# Nanobody design review: Mahella tRNA-specific adenosine deaminase

Target, tRNA-specific adenosine deaminase from Mahella: MSDKIDRLYKFMSEAIKEAELAAAEGEVPIGAVVAKGDEIIGRGHNQVEGLHDATAHAEMLAIRQAMAAINDWRLDGCELYTTLEPCAMCTGAMMLCRIEQLIYGAPDLKWGCAGTLYNLPRDRRFDRNIEIIAGIGEQRCEEMLKKFFENRRNDN

Starting nanobody, numbered sequentially along the chain: QVQLVESGGGLVQAGDSLTLSCAASGRTSSIDTMGWFRQHPGKEREFVASILLDRPLAYYADSVKGRFTISRDDVKNMVYLQMNSLKPEDTAVYYCAARGGGVIYVGGRYYDYWGQGTQVTVSS

Predicted structure:
Amino acid sequence: MSDKIDRLYKFMSEAIKEAELAAAEGEVPIGAVVAKGDEIIGRGHNQVEGLHDATAHAEMLAIRQAMAAINDWRLDGCELYTTLEPCAMCTGAMMLCRIEQLIYGAPDLKWGCAGTLYNLPRDRRFDRNIEIIAGIGEQRCEEMLKKFFENRRNDN
Amino acid sequence: QVQLVESGGGLVQAGDSLTLSCAASGRTSSIDTMGWFRQHPGKEREFVASILLDRPLAYYADSVKGRFTISRDDVKNMVYLQMNSLKPEDTAVYYCAARGGGVIYVGGRYYDYWGQGTQVTVSS
């Protein structure tokens, strides 16, 4: 369980920095980090366009980096921070790799599967349940998305 | 529709204890998360504590961790906030809040139901 709100904002600020990198690359500004204790062991940001890969989500890249960093597919004791509510694919990945807590900024009205359309991490039919805390840095996370889509409309 | 009614606020001395209660009524099957927020004079509401109703998992703001305990009584449909070692900076209006969806939001704008608030004043 996350013990501190200040800790949640600390790690979400790092996910937000990843989202800013995505925006700078012309990607939807979504960022994620995996934390274990006081360390970030995985980072990622959206790279769907750059990699031509619909699965290249911030969460997936952060999880892959974390597993590589500890040389293990099991991320016991880890928290995932992401700027946007994860989709069905990413919530499934979290359950499979044993992420214990999910912290996200803004809800995703279109694809969100951690409280909006479904709540897969809390569905009792799965053998694992993930604690979910949301709204951390939400205003900033929403502003990045709005600015990104506004700029694309103006450029197109 | 869910109604939330807080009780138990009042004036106490620094170091004292106080228990706030929140009674939920109406269509309570639509909620699975309840919590407490507080509002200091001139400030926005801030998160205090929250609990998932389907299991005894609770989250606390750092400023109250170790001093405050949130709990529930399934039979009475009540949620409590036990406040120990109260300090003058705990002085605020305390609000009970509820939502569905199994997600703890630390911001207040996603809670669907709110109580009227109960004043807690801690004098030095």

All structures and outcomes here are computed predictions, not measurements.

## Step 1: binder positions 58, 104 and 105

With Ala58 to Leu, Ile104 to Glu and Tyr105 to Arg, predicted recognition of the target is far poorer than in the starting design, which remains the baseline. No reliable pose emerges. Originally, Ala58 grazes target Met1, Ile104 pairs backbones with target Ile132 and Ala134, and Tyr105 rests on target Ala134 and Gly135. Charges may suit this nonpolar strand badly, but no substitution is isolated.

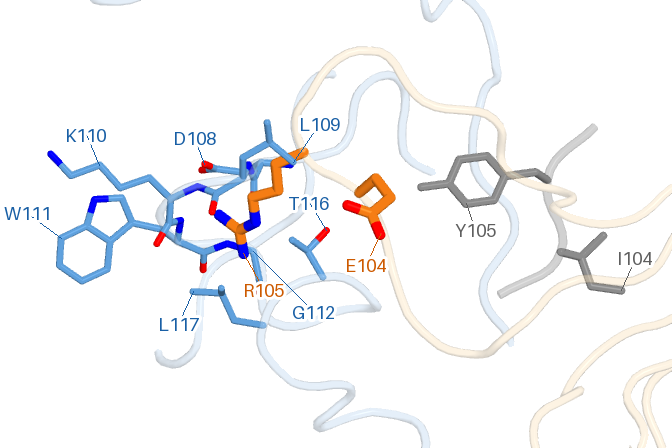
Ile104 to Glu and Tyr105 to Arg, overlaid on the earlier pose near target Asp108, Trp111 and Leu117, with old side chains gray, new ones orange and target residues blue. In every panel, a dashed line is a polar contact in that particular model; the discussion ignores those that don't recur across predictions.

## Step 2: binder positions 55, 103 and 109

Arg55 to Glu, Val103 to Tyr and Arg109 to Lys leave a weaker predicted binder and are dropped. In the baseline, Arg55 sits near like-charged target Arg122, Val103 contacts target Ile132, and Arg109 forms salt bridges with target Glu138 and Glu142. Tyrosine may be too bulky, though the variant's uncertain placement prevents assigning blame.

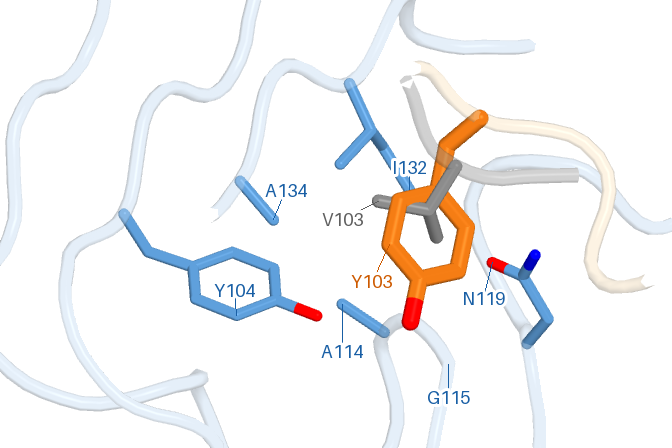
Val103 to Tyr, with target Tyr104, Asn119 and Ile132.

## Step 3: binder position 102

Gly102 to Glu produces weaker predicted binding, so the baseline stands. The glycine only brushes target Asn119 and Arg122. An acid looks sensible beside arginine, but there is no dependable pose to explain the loss.

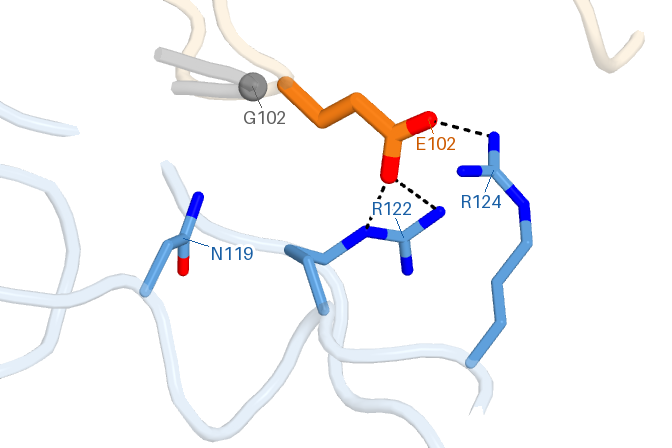
Gly102 to Glu, with target Asn119, Arg122 and Arg124.

## Step 4: binder position 110

Tyr110 to His appears to improve predicted binding and enters the baseline. Both rings lie against target Pro107 and hydrogen-bond to target Glu138. Histidine also packs against that glutamate, suggesting that the smaller polar ring fits more comfortably.

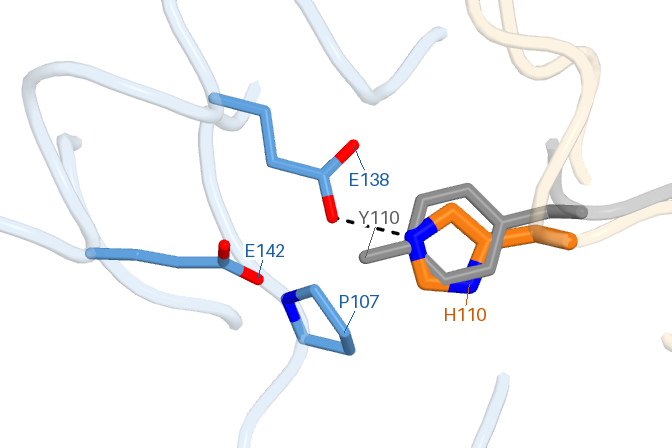
Tyr110 to His, with target Pro107, Glu138 and Glu142.

## Step 5: binder position 55

Think of Arg55 to Lys as roughly neutral for predicted binding; it is not kept. Lysine eases the close approach to target Arg122, but only skims that residue and target Asn129, apparently gaining little.

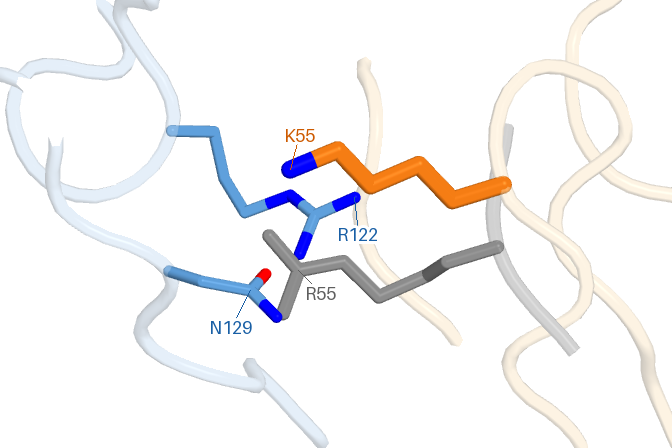
Arg55 to Lys, with target Arg122 and Asn129.

## Step 6: binder positions 52, 57 and 104

According to the prediction, Leu52 to Pro, Leu57 to Phe and Ile104 to Leu make the binder much worse at holding the target. The baseline stays, with Leu52 grazing target Arg122 and Leu57 against target Glu131. The variant lacks a credible pose. Proline could distort CDR2, or losing isoleucine's strand-favoring beta branch could weaken the backbone pairing.

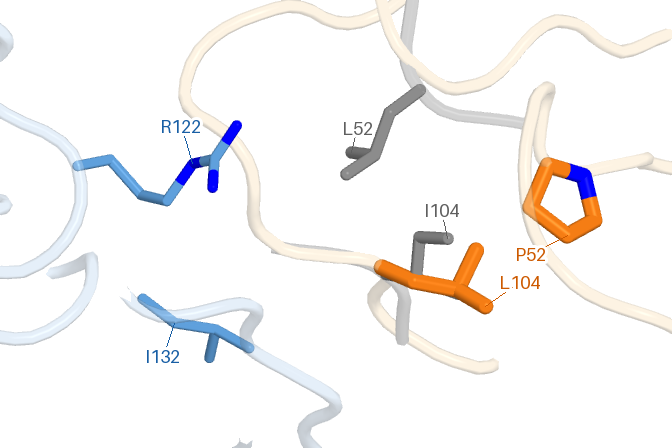
Ile104 to Leu and Leu52 to Pro, with target Arg122 and Ile132.

## Step 7: binder positions 54, 59 and 102

With Asp54 to Trp, Tyr59 to Met and Gly102 to Met, predicted recognition is poorer than in the baseline, which is retained. Trp54 and Met102 lean on target Arg122, but Asp54's salt bridge to it is gone. Met59 keeps tyrosine's contacts with target Ile5, Leu8 and Ile133 without its hydrogen bond to target Glu131. Binder Gly101 also loses its bond to target Asn119. The added packing seemingly cannot repay these polar losses.

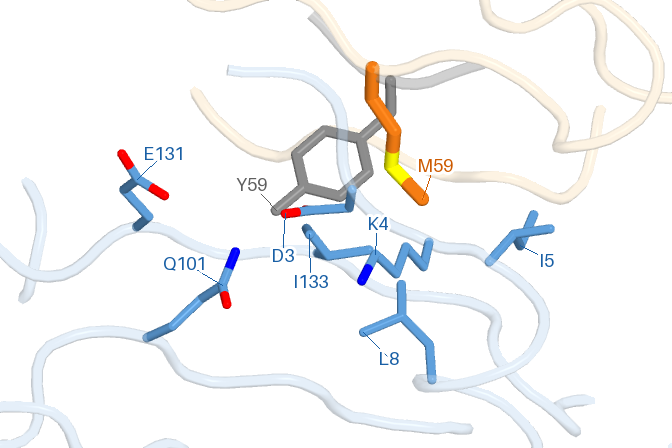
Tyr59 to Met, with target Ile5, Leu8, Glu131 and Ile133.

## Step 8: binder position 103

Val103 to Leu leaves a weaker predicted binder and is set aside. Leucine keeps the contact with target Ile132 and reaches target Tyr104, while binder Gly102 gains a backbone hydrogen bond to target Arg122. These gains do not explain the decline; valine's shape may better suit the neighboring strand pairing.

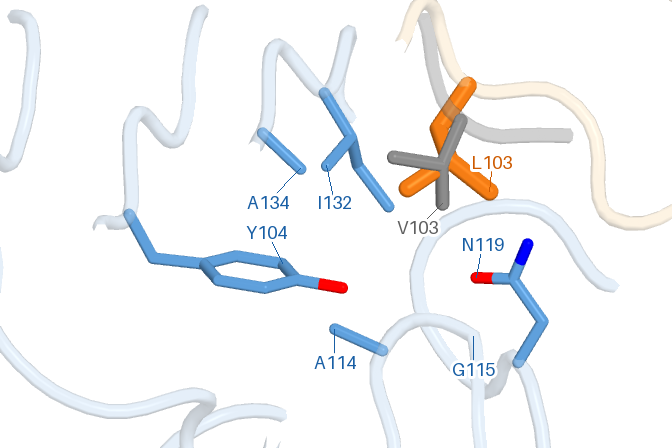
Val103 to Leu, with target Tyr104, Ile132 and Ala134.

## Step 9: binder positions 57, 102 and 109

Leu57 to Tyr, Gly102 to Glu and Arg109 to Lys produce tighter predicted binding, and all join the baseline. Tyr57 keeps leucine's contact with target Glu131, reaches target Ile133 and hydrogen-bonds to target Gln101. Lys109 preserves the salt bridges to target Glu138 and Glu142. Glu102 takes over Asp54's salt bridge with target Arg122, while Gly101's bond to target Asn119 disappears. Glu102 fares worse alone in step 3, so any benefit from it presumably depends on context.

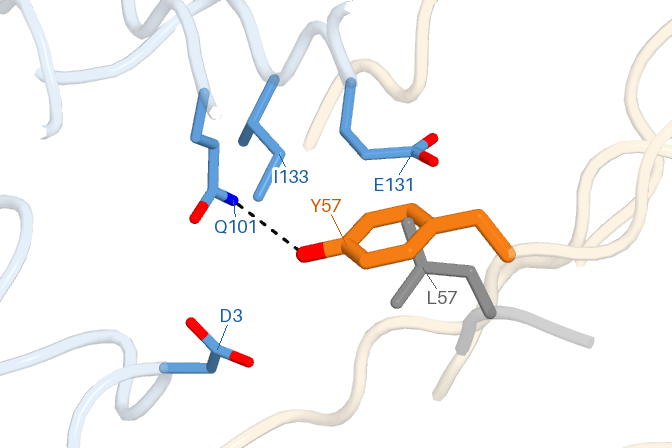
Leu57 to Tyr, with target Gln101, Glu131 and Ile133.

## Step 10: binder position 107

Gly107 to Asn appears to improve predicted binding greatly and is carried forward. Glycine makes no lasting contact, whereas the amide hydrogen-bonds to target Glu138, alongside binder Lys109 and His110. Another donor for this acid, and perhaps a less flexible CDR3, could account for the gain.

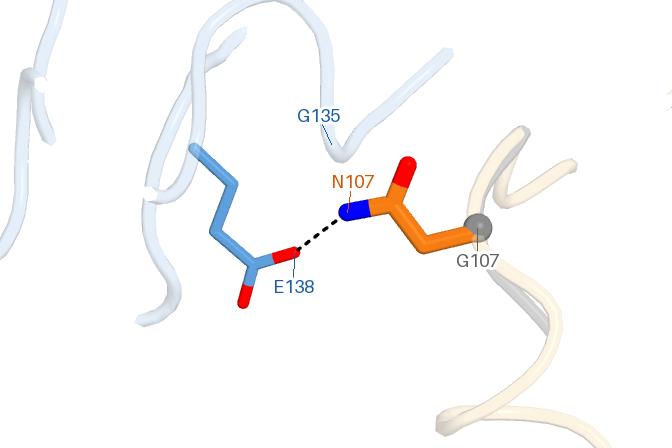
Gly107 to Asn, with target Gly135 and Glu138.

## Step 11: binder positions 57, 104 and 105

Think of Tyr57 to Lys, Ile104 to Tyr and Tyr105 to His as a major downgrade to predicted binding. The variant has no trustworthy pose and is dropped. In the baseline, Tyr57 now lies against target Arg122, Glu131 and Ile132, hydrogen-bonding to the Ile132 backbone. Lysine might be repelled by that arginine, but the other substitutions could equally disturb the strand pairing.

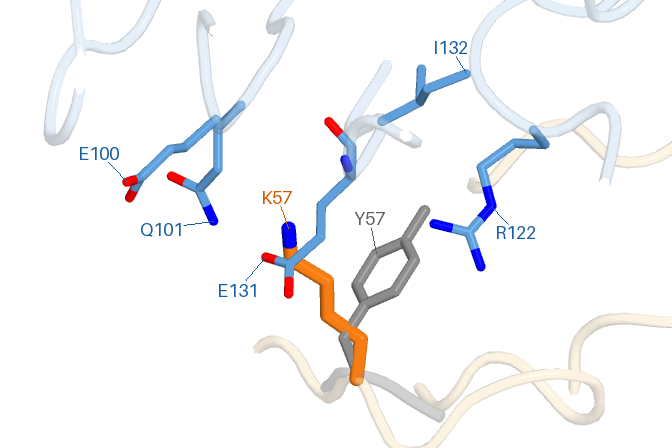
Tyr57 to Lys, overlaid on the earlier pose near target Arg122, Glu131 and Ile132.

## Step 12: binder position 57

According to the prediction, Tyr57 to Ala makes the binder far worse at holding the target, so tyrosine stays. Alanine reaches only target Glu131, giving up the contacts with target Arg122 and Ile132, including the hydrogen bond. Binder Tyr59 also loses its bond to target Asp6. The ring and hydroxyl seem to anchor CDR2.

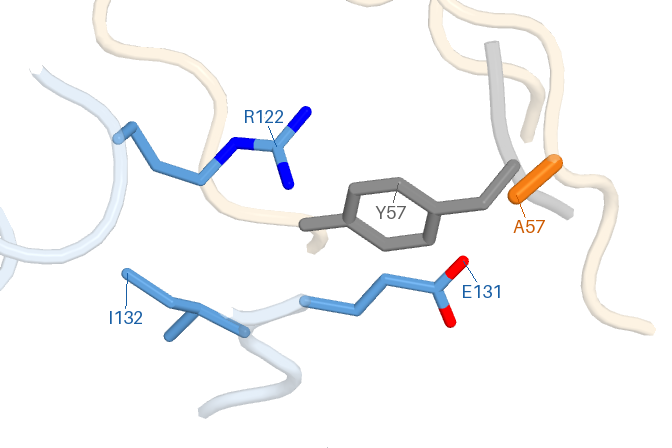
Tyr57 to Ala, with target Arg122, Glu131 and Ile132.

## Step 13: binder positions 102, 106 and 110

With Glu102 to Gly, Val106 to Ile and His110 to Tyr, predicted recognition is far poorer than in the baseline, and none is kept. Ile106 adds contact with target Tyr9, and Tyr110 retains histidine's partners. However, the salt bridges from Glu102 to target Arg122 and from Lys109 to target Glu142 vanish. Lost charge pairing plausibly contributes, though the effects cannot be separated.

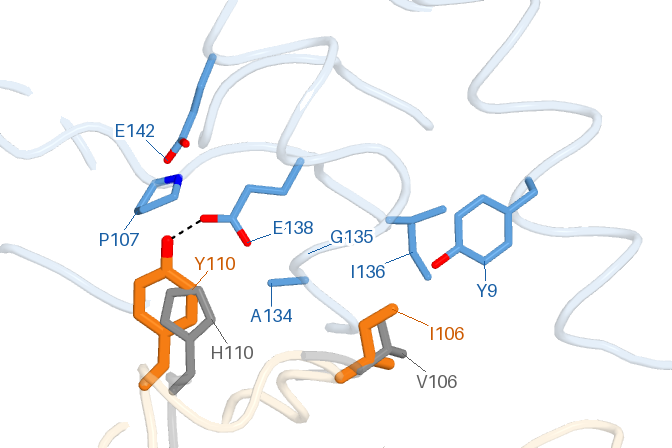
Val106 to Ile and His110 to Tyr, with target Tyr9, Pro107, Ile136 and Glu138.

## Step 14: binder position 103

Val103 to Ala leaves a much weaker predicted binder, so valine stays. Alanine still touches target Ile132, and the contacts alone do not explain the drop. With leucine also unfavorable, the site seems to prefer valine's size and beta branching.

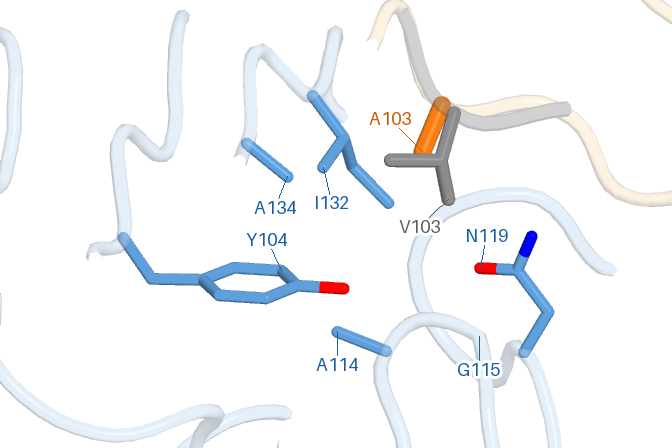
Val103 to Ala, with target Tyr104, Ile132 and Ala134.

## Step 15: binder position 105

Tyr105 to Ser produces weaker predicted binding and is discarded. Serine touches target Ala134 but no longer Gly135. Binder Lys109 also loses its salt bridges, and His110 its packing against target Glu138, suggesting that the tyrosine ring helps position the rest of CDR3.

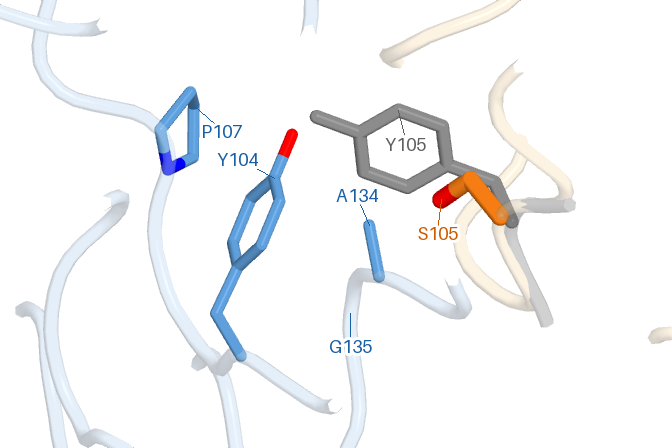
Tyr105 to Ser, with target Pro107, Ala134 and Gly135.

## Step 16: binder position 106

Val106 to Ile appears to impair predicted binding, leaving the baseline unchanged. Both residues pair backbones with target Ala134 and rest on target Gly135 and Ile136. Isoleucine also reaches target Tyr9, so no lost contact explains the result; the extra carbon may crowd the site.

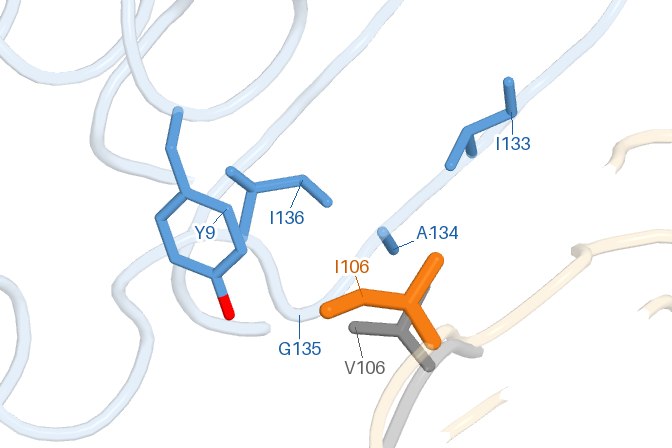
Val106 to Ile, with target Tyr9, Ala134 and Ile136.

## The resulting design

The best design comes from step 10 and carries Leu57 to Tyr, Gly102 to Glu, Gly107 to Asn, Arg109 to Lys and Tyr110 to His. Its interface is confidently modelled, and its predicted binding is far better than the starting design's.

Final sequence: QVQLVESGGGLVQAGDSLTLSCAASGRTSSIDTMGWFRQHPGKEREFVASILLDRPYAYYADSVKGRFTISRDDVKNMVYLQMNSLKPEDTAVYYCAARGGEVIYVNGKHYDYWGQGTQVTVSS

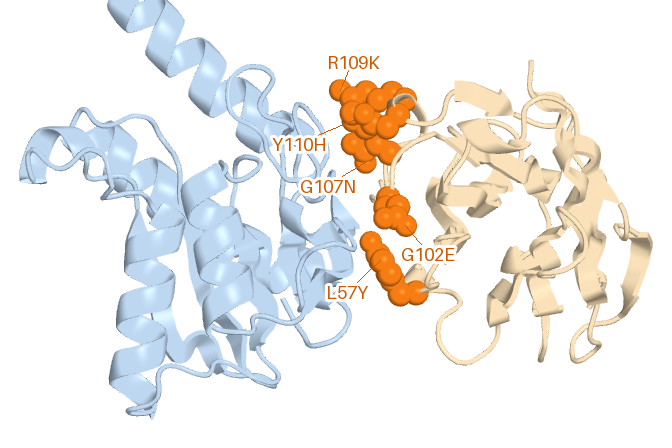
The final complex, with the target pale blue, the binder pale orange and side chains that differ from the start as orange spheres.

## What the predictions favor

The core is backbone pairing of binder Ile104 and Val106 with target Ile132 and Ala134. The predictions favor valine at binder positions 103 and 106 and tyrosine at 105. Ile104 is sensible to keep, although it is never varied alone.

Around that core, the target's Glu138 and Glu142 patch suits donors and positive charge, supplied by binder Asn107, His110 and Lys109. Target Arg122 accommodates the ring of binder Tyr57 and, in that setting, the acid of Glu102. Binder Asp54 pairs with target Arg124, and Tyr59 covers target Leu8 and Ile133.

Avoid trimming the binder's tyrosines at 57 and 105, resizing its valines at 103 and 106, or trading polar bonds for bulk. Additional contacts alone do not reliably improve predicted binding.